Side chain preferences of a nanobody against flagellar operon protein TIGR03826

The target is flagellar operon protein TIGR03826 from Dethiosulfovibrio, and the sequence used here may be a single domain of it. The site is mostly helical, with some loop residues, and mixes charged and hydrophobic side chains.

Target sequence: MSGGSGIKACALCGRAFFGTSEDMACGDCEGRYRRLRDQVREYLWHQPGQVASIDQISADLGVPMKIMRELMKDPRFKGKEID

The binder is a 126-residue nanobody (VHH) that starts as: DVQLVESGGGLVQAGGSLRVSCAASGRTLSNYIMGWFRQAPGKEREFVAAIRWSSGTTYYADSVKGRFTISRDSAKNTVYLQMNSLKPEDTAVYYCAAVGLVLPPPVTDPNDYFYWGQGTQVTVSS

Backbone model:
Amino acid sequence: MSGGSGIKACALCGRAFFGTSEDMACGDCEGRYRRLRDQVREYLWHQPGQVASIDQISADLGVPMKIMRELMKDPRFKGKEID
Amino acid sequence: DVQLVESGGGLVQAGGSLRVSCAASGRTLSNYIMGWFRQAPGKEREFVAAIRWSSGTTYYADSVKGRFTISRDSAKNTVYLQMNSLKPEDTAVYYCAAVGLVLPPPVTDPNDYFYWGQGTQVTVSS
Repeated sequence: MSGGSGIKACALCGRAFFGTSEDMACGDCEGRYRRLRDQVREYLWHQPGQVASIDQISADLGVPMKIMRELMKDPRFKGKEID
Repeated sequence: DVQLVESGGGLVQAGGSLRVSCAASGRTLSNYIMGWFRQAPGKEREFVAAIRWSSGTTYYADSVKGRFTISRDSAKNTVYLQMNSLKPEDTAVYYCAAVGLVLPPPVTDPNDYFYWGQGTQVTVSS
């Protein structure tokens, strides 16, 4: 009951915010985060075997490696699609 | 990753001209949009100009149209902002920014850019 929310660091801007275990980004960044997540999944869909390295995604989408590493913490990216 | 380094800022009298440069390194920019933003003290960062690297297509804020020109030199991985007919209200720190083409078409929102330089000060005196 009390373990659903807490202080977290935003995956995009790094600032502290109150969120659930499912929240990766603060309210100001939520829309950008969702679009980025969808763009990474769309990118992977068009790759041979639907896999790519984090470096490749970072280079082709123009996203800093720091942000890509935060995306890797999102359970929605666990599995064989990234690496 | 991409590193961006601005240069060319300085003090100039109203009506004068100045060119600022942004050298990019670390990656090929062919699928990127490069932008210039500026921030005066106590104000939010505002869009100035942008260029699509591949096509050379340019975008300008209304406040600078006809006075500022953005351009790029592919051999040097460098973006330029030529500022003519400068006014005191153009005084600001000018920031170079970059984003990949997969992100949304509005090039004017600083929140859509992931790479930023440290900025270069432009001061326009009367």

Numbering runs sequentially along each chain and follows no antibody scheme. All structures and binding outcomes here are computational estimates, and none has been measured. Each design is compared with the parent sequence, meaning the best one up to that point.

The first design makes the substitution V102L in CDR3, and it ranks higher than the start. The starting nanobody has no reliably predicted placement on the target, whereas L102 now rests against target Y43 and L61. Leucine reaches one carbon further than valine, which probably lets it engage this hydrophobic patch and settle the loop. V102L is carried forward.

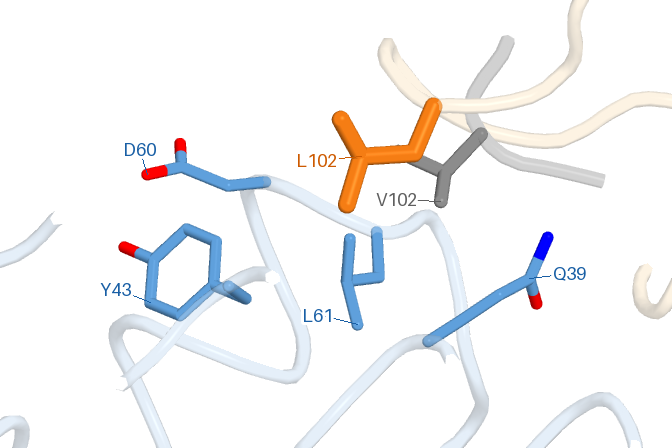
V102L is shown near target Q39, Y43, D60 and L61, with the old side chain gray, the new one orange and target residues blue. Only one of the repeated predictions is pictured each time, with dashes for its possible hydrogen bonds; only those that persist from model to model count as bonds in the text.

Combining V99W and Y115M, both in CDR3, is predicted to impair binding severely. In the parent sequence, V99 only grazes target L61 and G62, while Y115 lies over target G62, V63 and P64 and hydrogen bonds to the V63 backbone. The variant loses any dependable binding mode. Added bulk at 99 or the missing ring at 115 could be responsible, but this design cannot separate them. Neither is kept.

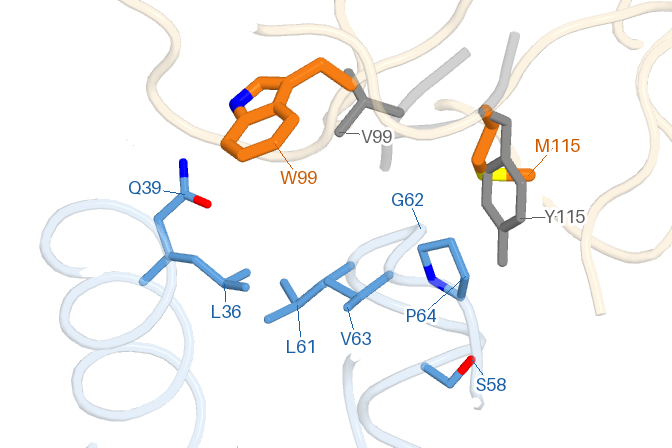
V99W and Y115M are shown with target residues including L61, G62, V63 and P64.

F114D, also in CDR3, ranks far lower and is discarded. F114 sits against target V63, P64 and I67, and with aspartate there the nanobody can no longer be placed with confidence. The likely reason is that a short, charged side chain covers little of this nonpolar surface and is costly to remove from water.

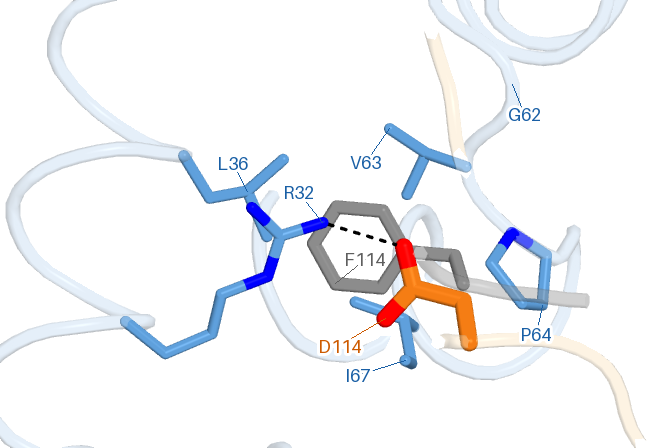
F114D is shown beside target L36, V63, P64 and I67.

In CDR1, R27Q leaves the ranking about level, so the parent sequence stays. R27 forms a salt bridge with target D55, hydrogen bonds to target S58 and leans on S58 and A59, while glutamine merely brushes A59. Elsewhere, binder L103 gains contact with target E42, and binder D1 and Y115 give up interactions with target M65 and V63. The arginine contacts look substantial, but may add little because water competes for such polar groups.

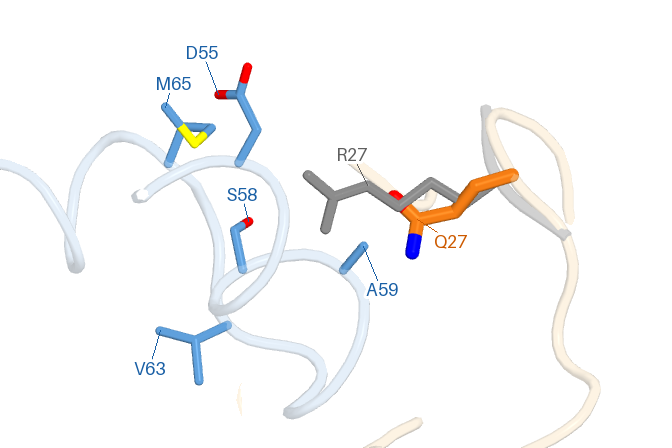
R27Q is shown with target D55, S58 and A59.

F114W is predicted to improve binding. Tryptophan keeps the phenylalanine's contacts with target V63, P64 and I67 and extends to target L12, R32 and L36. The backbone of binder Y113 also picks up a hydrogen bond to target R32. The larger ring system seems to fill this mostly hydrophobic area more completely, which fits the poor result with aspartate. W114 joins L102 in the parent sequence.

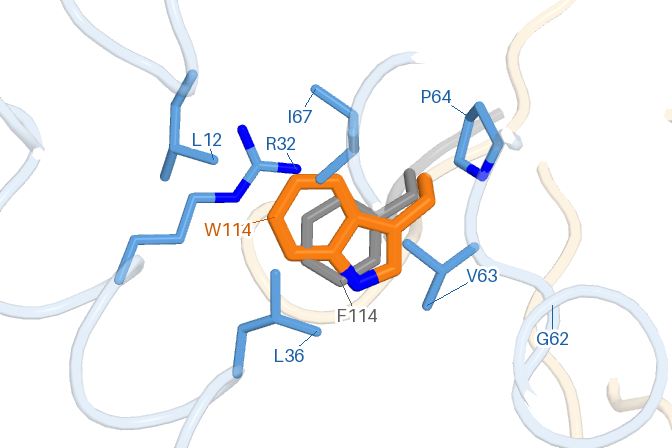
F114W is shown among target L12, R32, L36, V63, P64 and I67.

The CDR3 pair Y113S and Y115V gives a much poorer predicted binder and is dropped. Before the change, the Y113 backbone bonds to target R32 and Y115 covers the target loop from G62 to P64. Afterwards, no convincing complex emerges. Serine could in principle make the same backbone bond, so suspicion falls on position 115, although the Y113 ring might help shape CDR3.

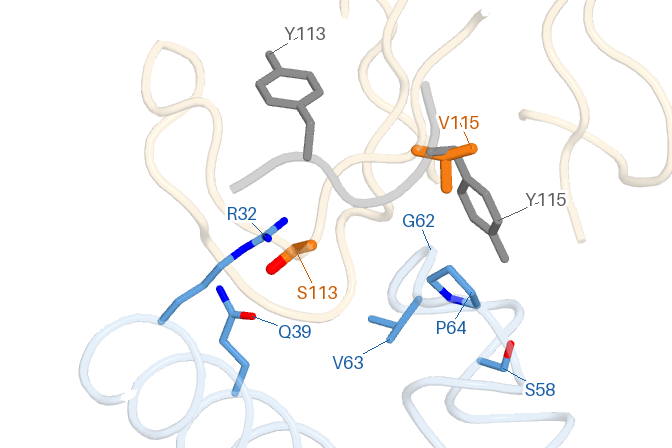
Y113S and Y115V are laid onto the earlier design's pose, near target R32, G62, V63 and P64.

Y32V in CDR1 is expected to hurt a great deal. The tyrosine hydrogen bonds to the backbone of target A59 and touches target G62, whereas valine makes no lasting contact. Its neighbours rearrange: binder L29 meets target G62, binder S30 bonds to target A59, and binder R27 trades the backbone of target S58 for that of D55. These contacts apparently cannot replace the tyrosine's reach and hydroxyl group, so Y32 stays.

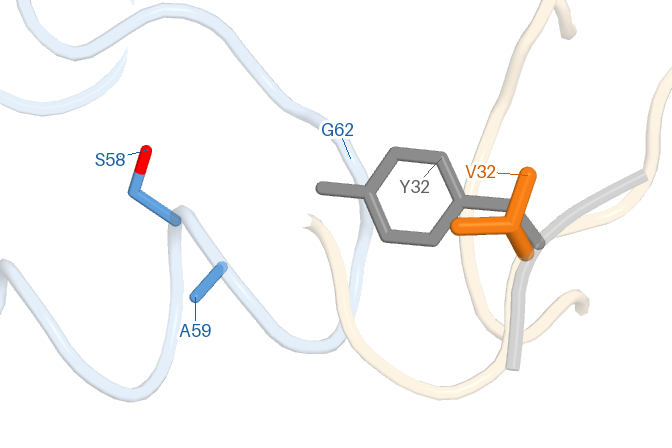
Y32V is shown next to target S58, A59 and G62.

With L103Y in CDR3, the design ranks higher. L103 has no consistent partner in the parent sequence, but Y103 lies against target E42 and Y43, and its backbone hydrogen bonds to target Q39. The backbone of binder P104 gains a bond to target R35 as well. A broad aromatic ring plausibly holds this stretch against the helix, lining up the main chain with its polar side chains. The substitution is kept.

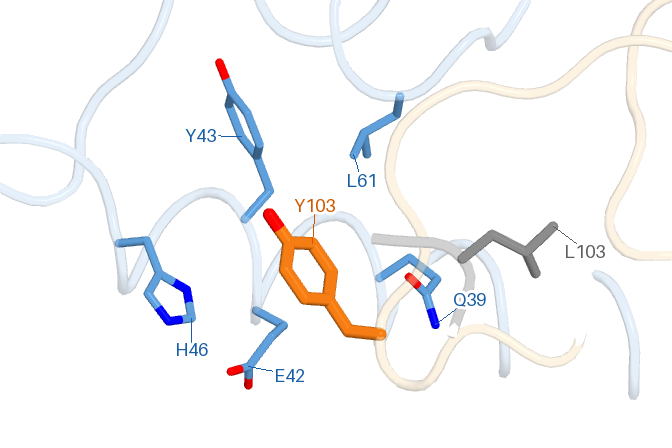
L103Y is shown near target Q39, E42 and Y43, with the old binder laid onto the new pose.

At the next CDR3 position, P104Q ranks far lower and is rejected. The backbone bond to target R35 disappears, and glutamine only skims target Q39. Binder L101 loses contact with target Y43, binder Y103 its bond to Q39, and binder D112 its packing against R35. New contacts by binder D1 and Y115 do not compensate. The long, flexible side chain may unsettle the loop's local shape.

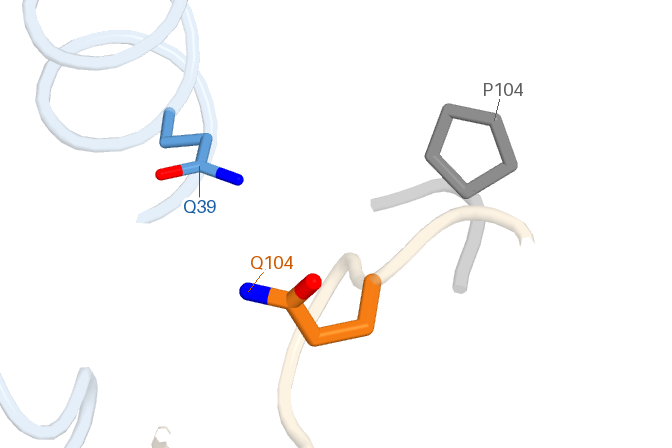
P104Q is shown by target Q39, with the old binder laid onto the new pose.

R27E reverses a charge and makes essentially no difference to predicted binding. The arginine's hydrogen bonds to target S58 go, glutamate hardly reaches target A59, and binder Y115 gains contact with target V63. Together with R27Q, this suggests that a positive charge here is dispensable. The parent sequence is unchanged.

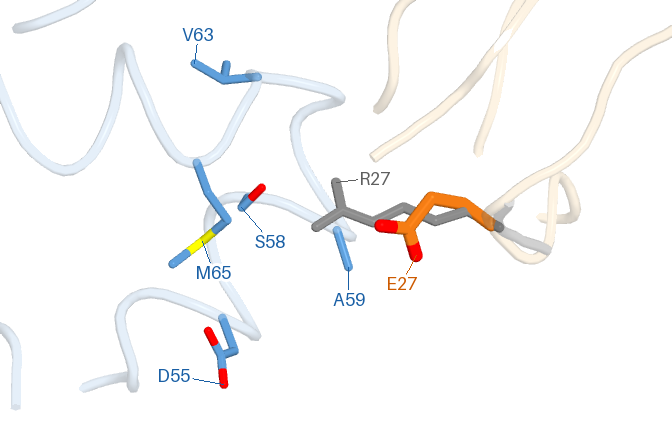
R27E is shown alongside target D55, S58 and A59.

Y115L on its own is predicted to impair binding sharply. Leucine still touches target G62 and P64, as tyrosine does, so the local contacts do not explain the drop. Binder R27 loses its hold on target S58, but similar losses are tolerated in R27Q and R27E. The flat ring or its hydroxyl may matter, which would also fit both paired designs that remove it. Y115 is retained.

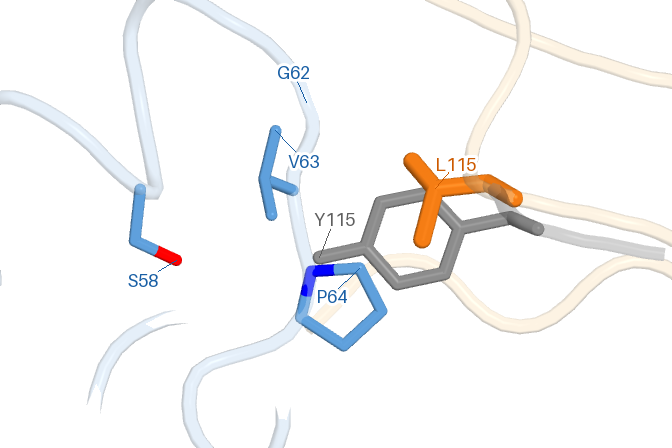
Y115L is shown with target S58, G62, V63 and P64.

A much poorer predicted binder results from L101P in CDR3. L101 contacts target Y43 and D60 and shares a main-chain hydrogen bond with D60, while proline keeps only a glancing contact with D60. Binder Y103 also loses target Q39 and Y43, and binder P104 loses target R35. Proline has no backbone NH and restricts main-chain angles, either of which could pull this segment out of position. L101 stays.

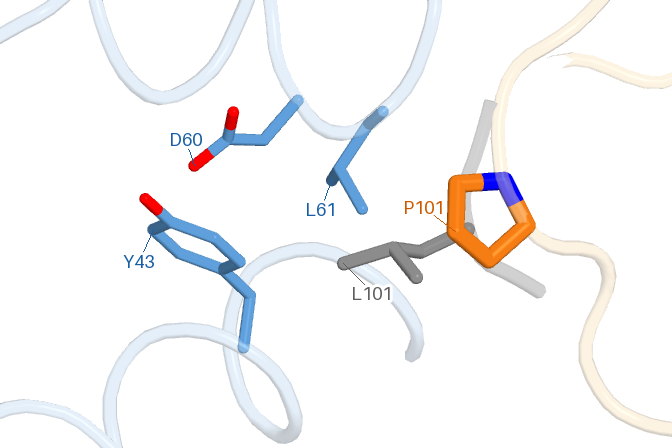
L101P is shown beside target Y43, D60 and L61.

The reversion W114F ranks lower. Phenylalanine keeps target R32, L36, V63, P64 and I67 within reach but gives up target L12 and G62. The preference for tryptophan therefore holds with Y103 present too, probably because of its wider coverage, and W114 remains.

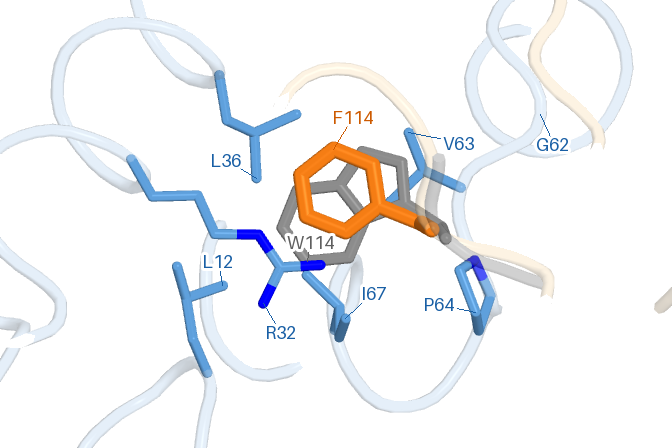
W114F is shown among target L12, R32, L36, G62, V63, P64 and I67.

N31H in CDR1 is expected neither to help nor to hurt, and it is not adopted. Asparagine is only marginally in contact with target D60, and histidine finds no regular partner. This position seems to have little to lose at the interface.

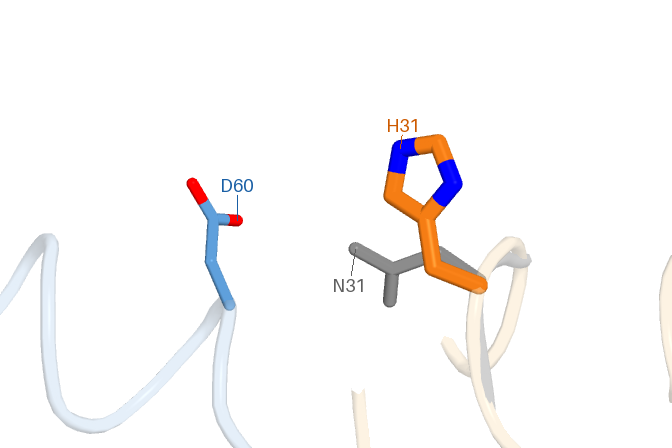
N31H is shown near target D60.

P104T ranks about the same as the parent sequence, which keeps its proline. Threonine preserves the backbone bond to target R35 and adds side-chain hydrogen bonds to target R35 and Q39. Proline is thus not essential, and the contrast with glutamine suggests that what counts is a compact residue that leaves the backbone in place. The extra bonds bring no clear predicted gain.

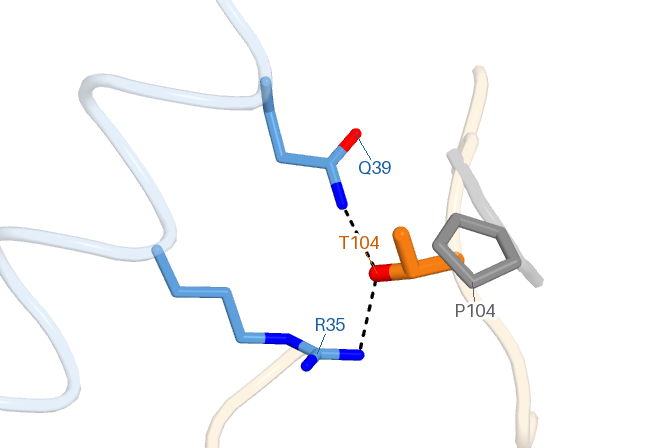
P104T is shown with target R35 and Q39.

V99Y is expected to hurt badly and is set aside. Like valine, tyrosine makes only faint contact with target L61 and G62. The changes appear further along CDR3: binder L102 gains contact with target L61, but binder L101 and Y103 both leave target Y43, and Y103 loses its bond to target Q39. A bulky residue near the base of the loop probably displaces what follows.

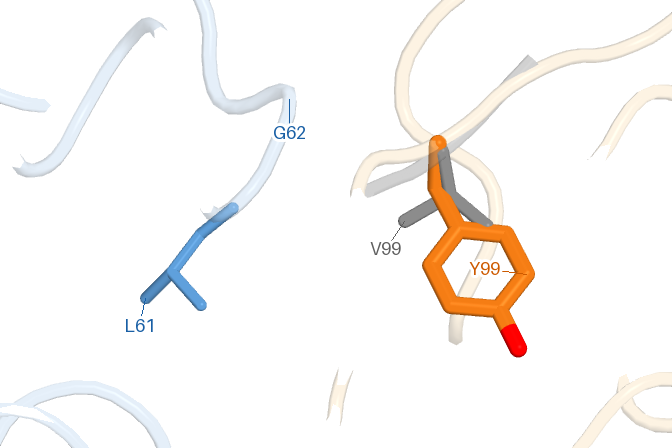
V99Y is shown next to target L61 and G62.

Together, P106H and D112E in CDR3 make a better predicted binder, and both enter the parent sequence. P106 rests against target R35, which histidine only brushes. D112 both contacts R35 and forms a salt bridge with it, and E112 keeps just the salt bridge. These contacts do not explain the gain. The longer glutamate may pair more comfortably, or removing proline may relax the loop, but neither substitution is tested alone.

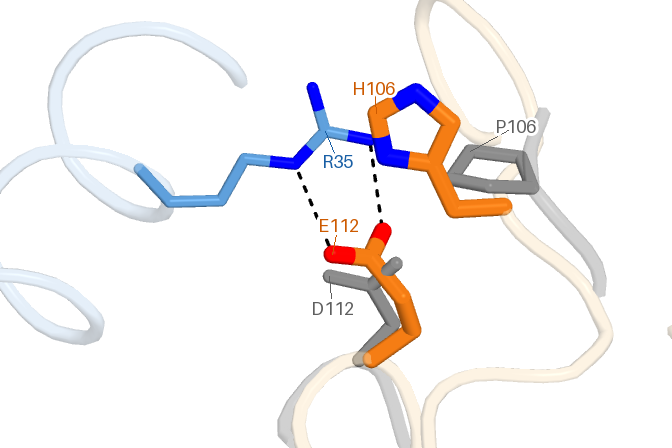
P106H and D112E are shown with target R35.

Repeated on this new parent sequence, R27Q again leaves the ranking essentially unchanged and is not carried forward. The arginine's hydrogen bonds to target S58 and its packing on S58 and A59 give way to a glutamine hydrogen bond with the A59 backbone. The position still appears tolerant of long polar side chains.

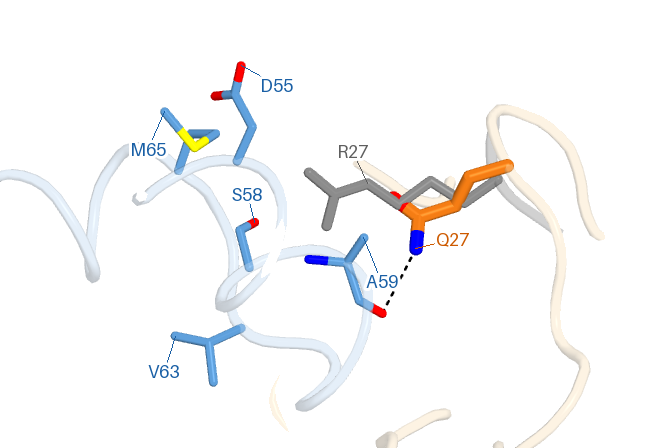
R27Q is shown near target D55, S58 and A59.

V99T is predicted to impair binding, so valine stays. Both residues just skirt target L61 and G62, leaving no explanation in the contacts. Threonine is nearly the same shape as valine but replaces a methyl group with a hydroxyl. Taken with V99Y, this suggests that the position needs to be both small and nonpolar, perhaps to support CDR3 from within.

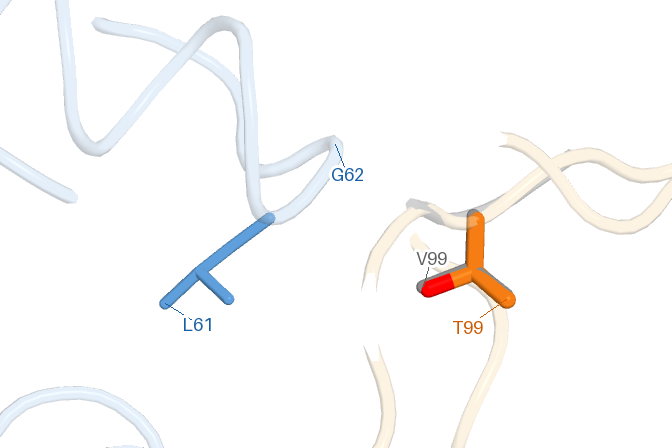
V99T is shown beside target L61 and G62.

The best design overall carries V102L, L103Y, P106H, D112E and F114W, all in CDR3. It ranks far higher than the start, and its interface is predicted with confidence.

Final sequence: DVQLVESGGGLVQAGGSLRVSCAASGRTLSNYIMGWFRQAPGKEREFVAAIRWSSGTTYYADSVKGRFTISRDSAKNTVYLQMNSLKPEDTAVYYCAAVGLLYPPHVTDPNEYWYWGQGTQVTVSS

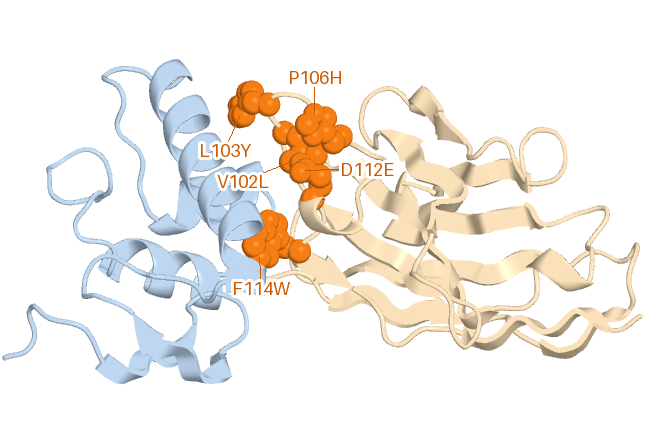
The whole final complex is shown with the target pale blue, the binder pale orange and the side chains that differ from the start as orange spheres.

Against this target, the predictions favor an interface carried mainly by CDR3 and its aromatic side chains. They prefer tryptophan at binder 114 for the hydrophobic surface of target L12, L36, V63, P64 and I67. Tyrosine is favored at binder 103 against target E42 and Y43, at 115 over target G62 and P64, and at 32 in CDR1, where it reaches the target A59 backbone. Leucine is preferred to valine at binder 102, although its early contacts are not prominent in the final model.

The predictions also favor keeping the backbone of binder G100, L101, Y103 and P104 hydrogen bonded to target L61, D60, Q39 and R35, with proline or threonine at 104. An acidic residue at binder 112 pairs with target R35, best modelled as glutamate alongside H106, and binder 99 does best as valine. Binder positions 27 and 31 tolerate the substitutions tried. The changes to avoid in the binder are aspartate at 114, aliphatic replacements for Y32 or Y115, proline at 101, glutamine at 104, and bulk or polarity at 99.